# Designing a minibinder against a peptidase C39 domain

The target is a peptidase C39 domain-containing protein from Pseudomonadaceae.

Target sequence: MITQKTKTDCGIASFANALSLTYEQAAACFCQQAPQTGTTAADTCNALLNIGLTPVYATFQAFYDHLGTPGNPASPEVVRNHPAILTVLSSNRRTLHAVYWNGQEAYDPDPHACNPRKLADLTILEAVFAHKPGLCANGFSGSEGGI

Starting binder: SDEEREALREVLRKLAEAQGLPFEGPPPSASPRELARAFARQFLEHGVDPAEARVPYTDEEREAFLDANDALRAAGDNSEEARIFRRVILTIQQ

Predicted starting complex, target first:
């Protein structure tokens, strides 16, 4: 498992774990300063796009509670059996943190974390799922399916 | 404290500079809430989302932002200014 090298590179380390990359391969998918400045879920979506994967981005009630604004959340249950990079509330409940979710349990790249972490121990704000490009019979159609 | 207030001012200055905006914030004696409002108004006026910035913060700067945000939450401030200021949290992922 890849662990963080800085205080702010949890997104890079989680990207490495989710895609079975080295830290250096994962870091190359983000801007050069990202290990020091941090990353966002949007950065992760763009990194996935640039390597030929299709991201799906979701927000949950905890995201809107944390920002103090109304919104239209997904159910956190959608992460079951669906691997993702999650944005969760840090243990200090003040900052955001990225972890790799394999569909059943989370791997936290903090070198001091006790892994794996269970779903019940996560306060999930955002998820980024990754798919190969293609047609989805029950989703938006590409050139084959649609209007 | 005066040190925490100056650290918060530095966070806001860095965010403005990262977005190419001048930082002509309120006087040095401004409260954290006054600083947050002035910052948010500038970003609103220019149509800029502070969550787009990528800024390396010191630990003191990070703590000062988090303390100001906690104070806004405790006050129940749901103004547009408070919401824009709060979006900075999206740049403090650890």
């Amino acid at each position: 498992m890849i662990t963080q090298k800085t205080k702010t590179d949890c997104g890079i380390a989680s990207f490495a774990n989710a895609l079975s990359l080295t830290y250096e391969q994962a870091a190359a998918c983000f801007c050069q300063q990202a290990p020091q400045t941090g990353t966002t879920a949007a950065d992760t979506c763009n990194a996935l796009l640039n390597i030929g994967l299709t991201p799906v981005y979701a927000t949950f009630q905890a995201f809107y509670d944390h920002l103090g604004t109304p919104g239209n959340p997904a159910s956190p249950e959608v992460v079951r059996n669906h691997p993702a990079i999650l944005t969760v509330l840090s243990s200090n409940r003040r900052t955001l943190h990225a972890v790799y979710w394999n569909g059943q349990e989370a791997y936290d790249p903090d070198p001091h974390a006790c892994n794996p972490r269970k779903l019940a121990d996560l306060t999930i704000l955002e998820a980024v799922f990754a798919h190969k490009p293609g047609l989805c019979a029950n989703g938006f159609s590409g050139s084959e399916g649609g209007i | 404290s005066d040190e925490e207030r100056e650290a918060l001012r530095e966070v806001l200055r860095k965010l403005a500079e990262a977005q190419g905006l001048p930082f002509e914030g309120p006087p040095p004696s401004a409260s954290p809430r006054e600083l947050a409002r002035a910052f948010a108004r500038q970003f609103l006026e220019h149509g800029v989302d502070p969550a787009e910035a990528r800024v390396p913060y010191t630990d003191e700067e990070r703590e000062a932002f988090l303390d100001a945000n906690d104070a806004l939450r405790a006050a129940g401030d749901n103004s547009e200014e408070a919401r824009i200021f709060r979006r900075v949290i999206l740049t403090i992922q650890q």

None of these binders has been made or tested; all structures and binding effects are predictions.

## 1. Leu66 and Ile92

What happens when binder Leu66, in helix 3, becomes Glu and Ile92, in the tail, becomes Leu? The variant is predicted to bind more weakly than the start. Glu66 keeps leucine's contacts with target Arg94 and Thr95, but Leu92 shifts from target Thr95 to Gly38 and Thr39. Binder Ile89 also leaves target His66, so altered packing may be responsible.

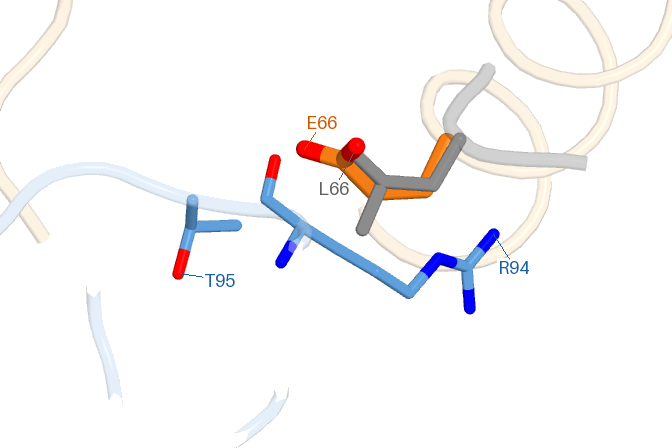
Leu66 to Glu beside target Arg94 and Thr95, with the old side chain gray, the new one orange and target residues blue. Here and below, any dashes link polar atoms that lie close in one sampled model; the description keeps to bonds found in a majority of the models.

## 2. Arg54 and Arg83

Can the binder take Arg54 to Gly in a loop and Arg83 to Asn in helix 4? The pair is computed to be highly unfavorable, with no reliable placement on the target. Arg54 originally forms a salt bridge with target Asp43 and a hydrogen bond to Thr40, neither possible with a glycine side chain. Shortening Arg83, which rests on target Thr69, may also matter.

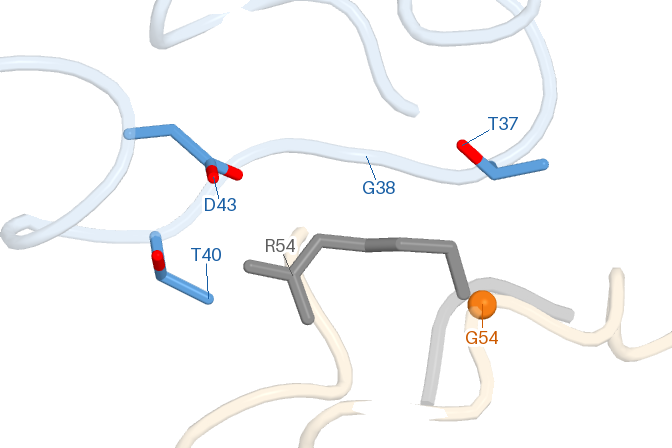
Arg54 to Gly near target Thr40 and Asp43.

## 3. Arg73 and Leu90

How do Arg73 to Tyr in helix 3 and Leu90 to Thr in helix 4 fare? By the model, this variant is much less likely to bind. Tyr73 keeps a hydrogen bond to the backbone of target His66 but stops packing against it. Thr90 gains contact with target His66 and Leu96, perhaps too little to offset the packing also lost by binder Arg86 and Ile89.

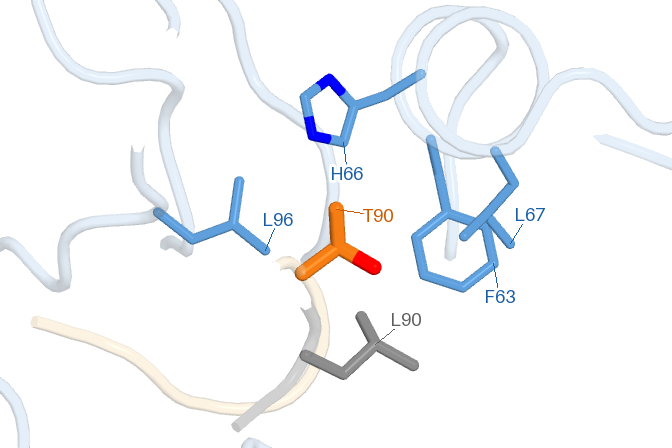
Leu90 to Thr among target Phe63, His66, Leu67 and Leu96.

## 4. Asp70 and Gln93

What about Asp70 to Val in helix 3, with Gln93 to His in the tail? Predicted binding is far weaker, and the binder's position becomes uncertain. Valine cannot replace the salt bridge from Asp70 to target Arg94, a plausible cause, though the mutation at Gln93, which lies against target Leu96, could contribute.

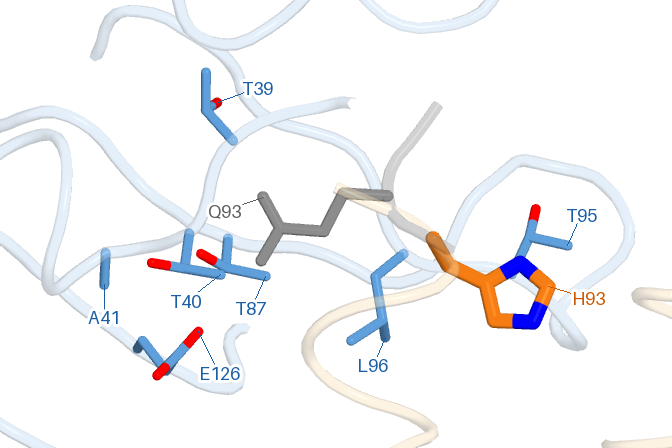
Gln93 to His near target Thr39, Thr87 and Leu96.

## 5. Asp70 and Arg73

Does helix 3 accept Asp70 to Asn together with Arg73 to Asn? The computed effect is strongly unfavorable, and no dependable complex emerges. Asn70 has aspartate's shape without its charge to pair with target Arg94. Asn73 may be too short to reach target His66 as arginine does.

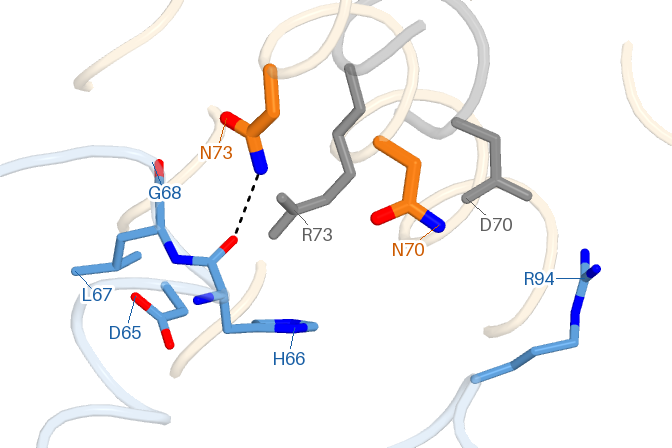
Asp70 to Asn and Arg73 to Asn near target His66 and Arg94.

## 6. Val55 and Tyr57

Do the loop mutations Val55 to Met and Tyr57 to Leu matter? The variant is predicted to bind much more weakly. Position 55 only grazes target Thr37, and position 57 makes no lasting contact, before or after. Binder Arg73 and Ile89 lose their hold on target His66, suggesting an indirect effect.

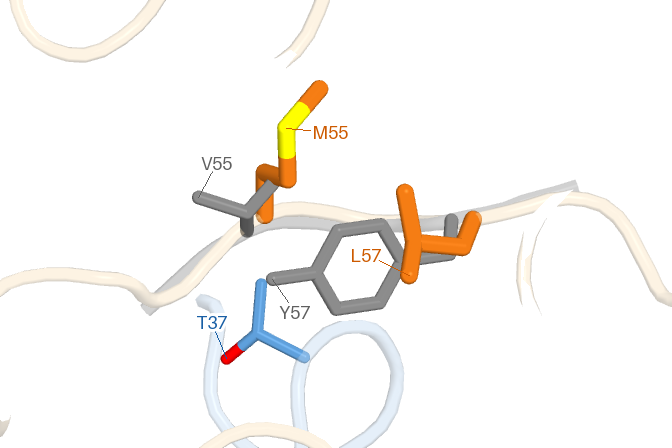
Val55 to Met and Tyr57 to Leu, with target Thr37.

## 7. Pro56 and Gln93

What follows from Pro56 to Glu in the same loop, plus Gln93 to Phe? This variant is predicted to bind more tightly and becomes the best design so far, carrying both mutations forward. Position 56 moves from target Thr37 to Gln36. Phe93 keeps the contact with target Leu96 and extends to Cys10 and Thr39, plausibly through its broad ring. Either mutation could account for the gain.

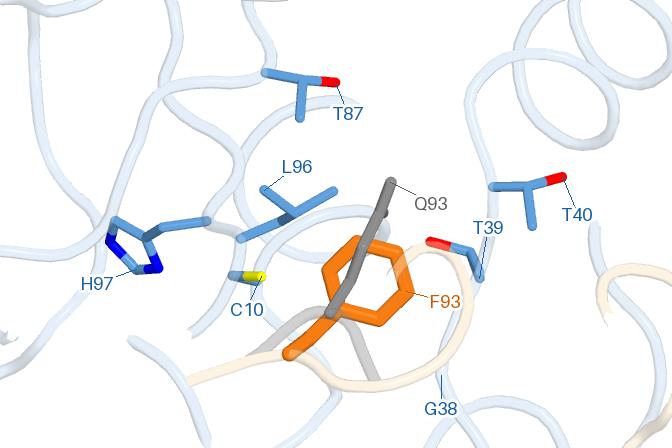
Gln93 to Phe among target Cys10, Thr39 and Leu96.

## 8. Glu56 and Thr91

How does the new design respond to Glu56 to Trp, with Thr91 to Asn in helix 4? The model makes it far less likely to bind. Trp56 still lies against target Gln36, and Asn91 gains contact with target Thr40. However, binder Arg73 and Arg86 lose hydrogen bonds to the backbones of target His66 and Leu67, respectively, which new contacts apparently fail to replace.

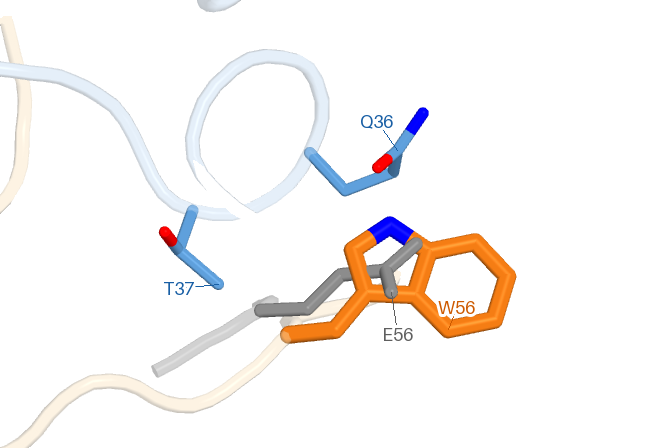
Glu56 to Trp beside target Gln36 and Thr37.

## 9. Leu66 and Gln94

What if Leu66 becomes Arg and the binder's last residue, Gln94, becomes Glu? The combination is computed to be very unfavorable, leaving no trustworthy binding arrangement. Arg66 would bring positive charge beside target Arg94, where leucine packs, and might be repelled. Gln94 bonds to target Leu96 and His97 through its backbone, so those contacts reveal little about glutamate's effect.

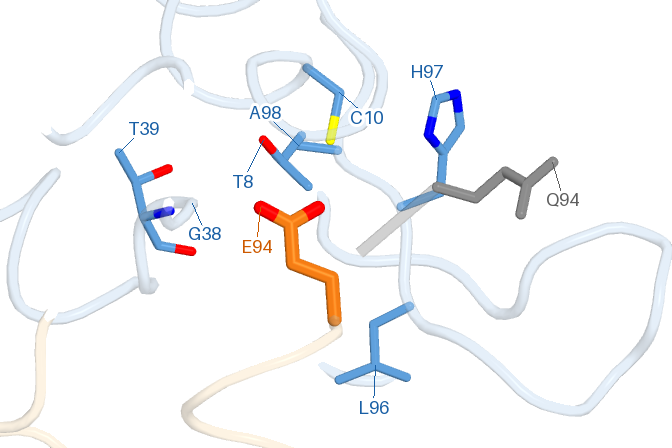
Gln94 to Glu, laid onto the earlier design's pose, near target Leu96 and His97.

## 10. Asp70 and Phe93

How do two larger side chains, Asp70 to Glu and Phe93 to Trp, compare? They are predicted to bind more weakly than the best design so far. Glu70 preserves the salt bridge with target Arg94. Trp93 loses phenylalanine's packing on target Cys10 and Thr39, and binder Gln94 loses its backbone bond to target Leu96. The larger ring may displace the tail.

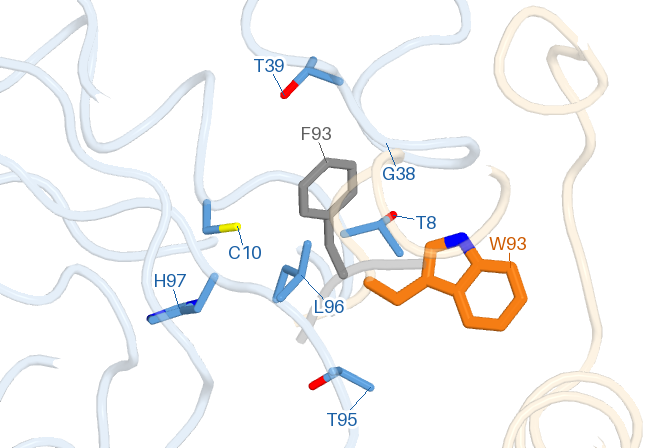
Phe93 to Trp near target Cys10, Thr39 and Leu96.

## 11. Val55 and Arg73

What do Val55 to Tyr and Arg73 to Met do? Binding becomes much less likely, by the model. Tyr55, like valine, only brushes target Gln36 and Thr37. Met73 lacks arginine's hydrogen-bond donors and loses contact with target His66, a possible cause. Binder Phe93 also loses its packing.

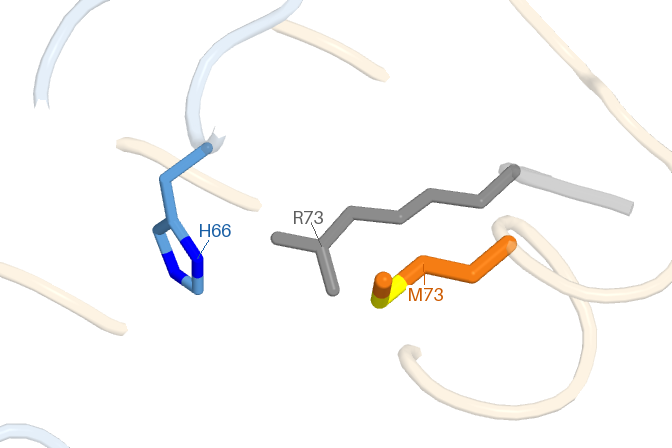
Arg73 to Met, with target His66.

## 12. Arg62 and Phe93

What comes of Arg62 to Met in helix 3, with Phe93 back to Gln? The pair is computed to be favorable, and both mutations enter the best design so far. Met62 gives up a marginal contact with target Thr8. Gln93 stays on target Leu96 and hydrogen-bonds to the backbone of Thr39, while binder Leu90 settles against target Phe63. A ring at position 93 therefore seems unnecessary.

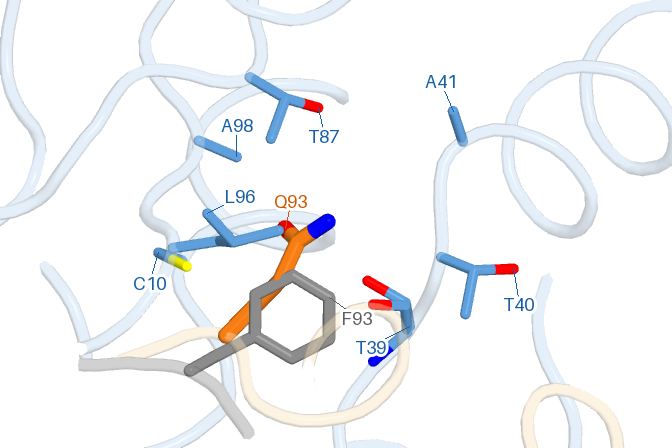
Phe93 to Gln among target Cys10, Thr39 and Leu96.

## 13. Tyr57 and Ile89

How does Tyr57 to Arg fare alongside Ile89 to Leu in helix 4? Tighter binding is predicted, so this becomes the best design so far. Arg57 hardly meets the target, and Leu89 packs on target His66 as isoleucine does. The gain may come from elsewhere: binder Arg73 adds a hydrogen bond to target His66, Arg83 bonds to the backbone of target Gly68, and Thr91 reaches target Thr40.

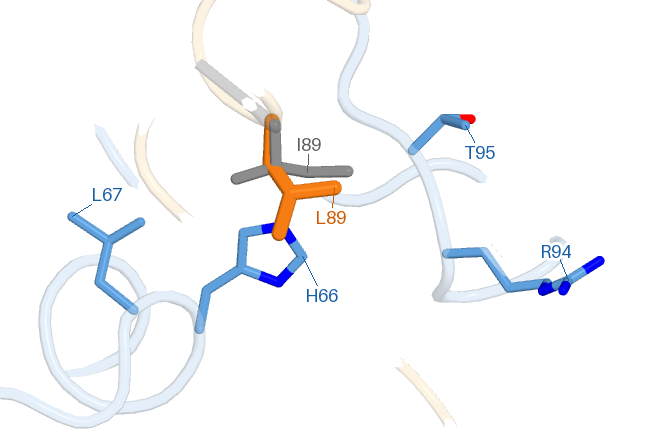
Ile89 to Leu near target His66 and Leu67.

## 14. Val55 and Asn78

What is the effect of Val55 to Ile, with Asn78 to Glu in the loop before helix 4? Predicted binding is essentially unchanged, and neither mutation is kept. Ile55 stays at the edge of the interface near target Thr37. Glu78 loses asparagine's contact with target Gly68, which appears dispensable here.

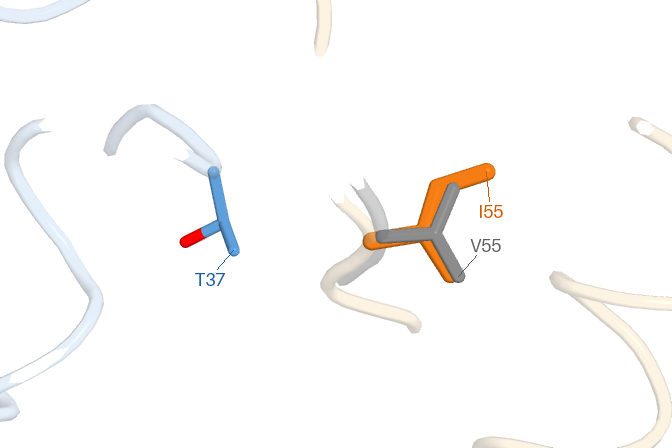
Val55 to Ile beside target Thr37.

## 15. Asn78 and Gln93

What if Asn78 to Glu comes with Gln93 to Arg instead? This variant is predicted to bind far more weakly. Arg93 adds hydrogen bonds to target Thr39 and Thr87, while binder Leu90 leaves target Leu67. Since Glu78 is tolerated in the previous variant, arginine is the likelier cause. Its charge may be costly to bury in this uncharged patch.

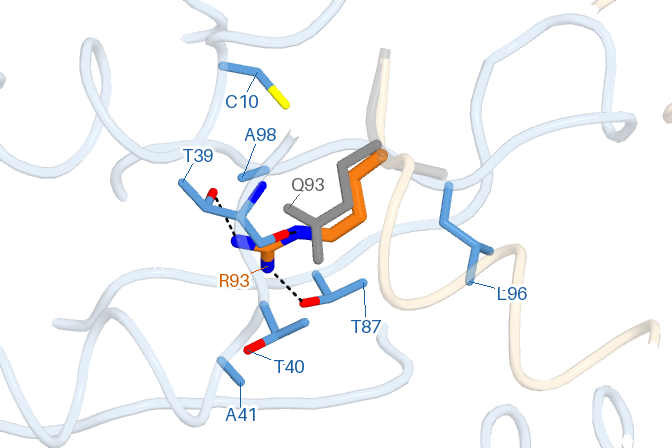
Gln93 to Arg among target Thr39, Thr87 and Leu96.

## 16. Asn78 and Gln93

And if Gln93 to Arg is paired with Asn78 to Asp? The result is computed to be strongly unfavorable. Asp78 loses contact with target Gly68, and Arg93 again bonds to target Thr39 and Thr87. The repeated drop points to arginine and shows that extra hydrogen bonds need not improve a prediction.

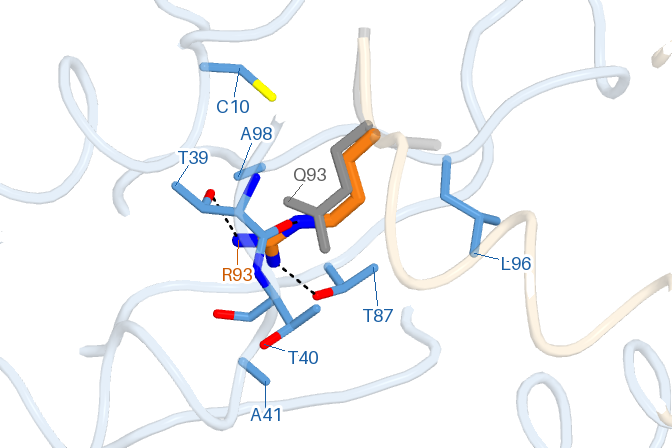
Gln93 to Arg near target Thr39, Thr40, Thr87 and Leu96.

## What this target wants

The best design overall is variant 13, carrying Pro56 to Glu, Tyr57 to Arg, Arg62 to Met and Ile89 to Leu. It is predicted to bind far more tightly than the start, with a confidently modelled interface.

Final binder: SDEEREALREVLRKLAEAQGLPFEGPPPSASPRELARAFARQFLEHGVDPAEARVERTDEEMEAFLDANDALRAAGDNSEEARIFRRVLLTIQQ

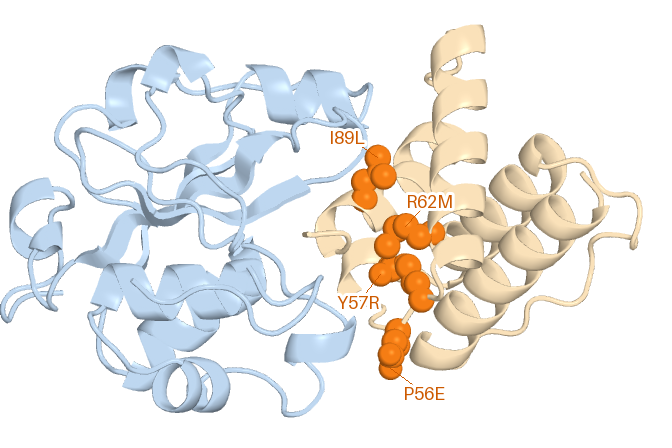
The final complex, with the target pale blue, the binder pale orange and side chains that differ from the start as orange spheres.

Because mutations come in pairs, individual preferences remain inferences. The predictions favor complementary charges: binder Glu63, Asp67 and Asp70 around target Arg94, binder Asp59 at target Lys7, and binder Arg54 at target Asp43.

Along target His66 to Thr69, they favor long hydrogen-bond donors, supplied by binder Arg73, Arg83 and Arg86. Binder leucines provide nonpolar packing: Leu89 on target His66, Leu90 on target Phe63 and Leu67, and Leu66 on target Arg94 and Thr95. The tail pairs its backbone with target Leu96 and does best with a neutral, moderately sized residue at position 93, such as glutamine.

The predictions argue against removing the charge at binder position 70, replacing Arg54 or Arg73, charging position 66, or placing arginine or tryptophan at 93. Large side chains at binder position 55 also accompany much weaker predicted binding, although that position scarcely reaches the target.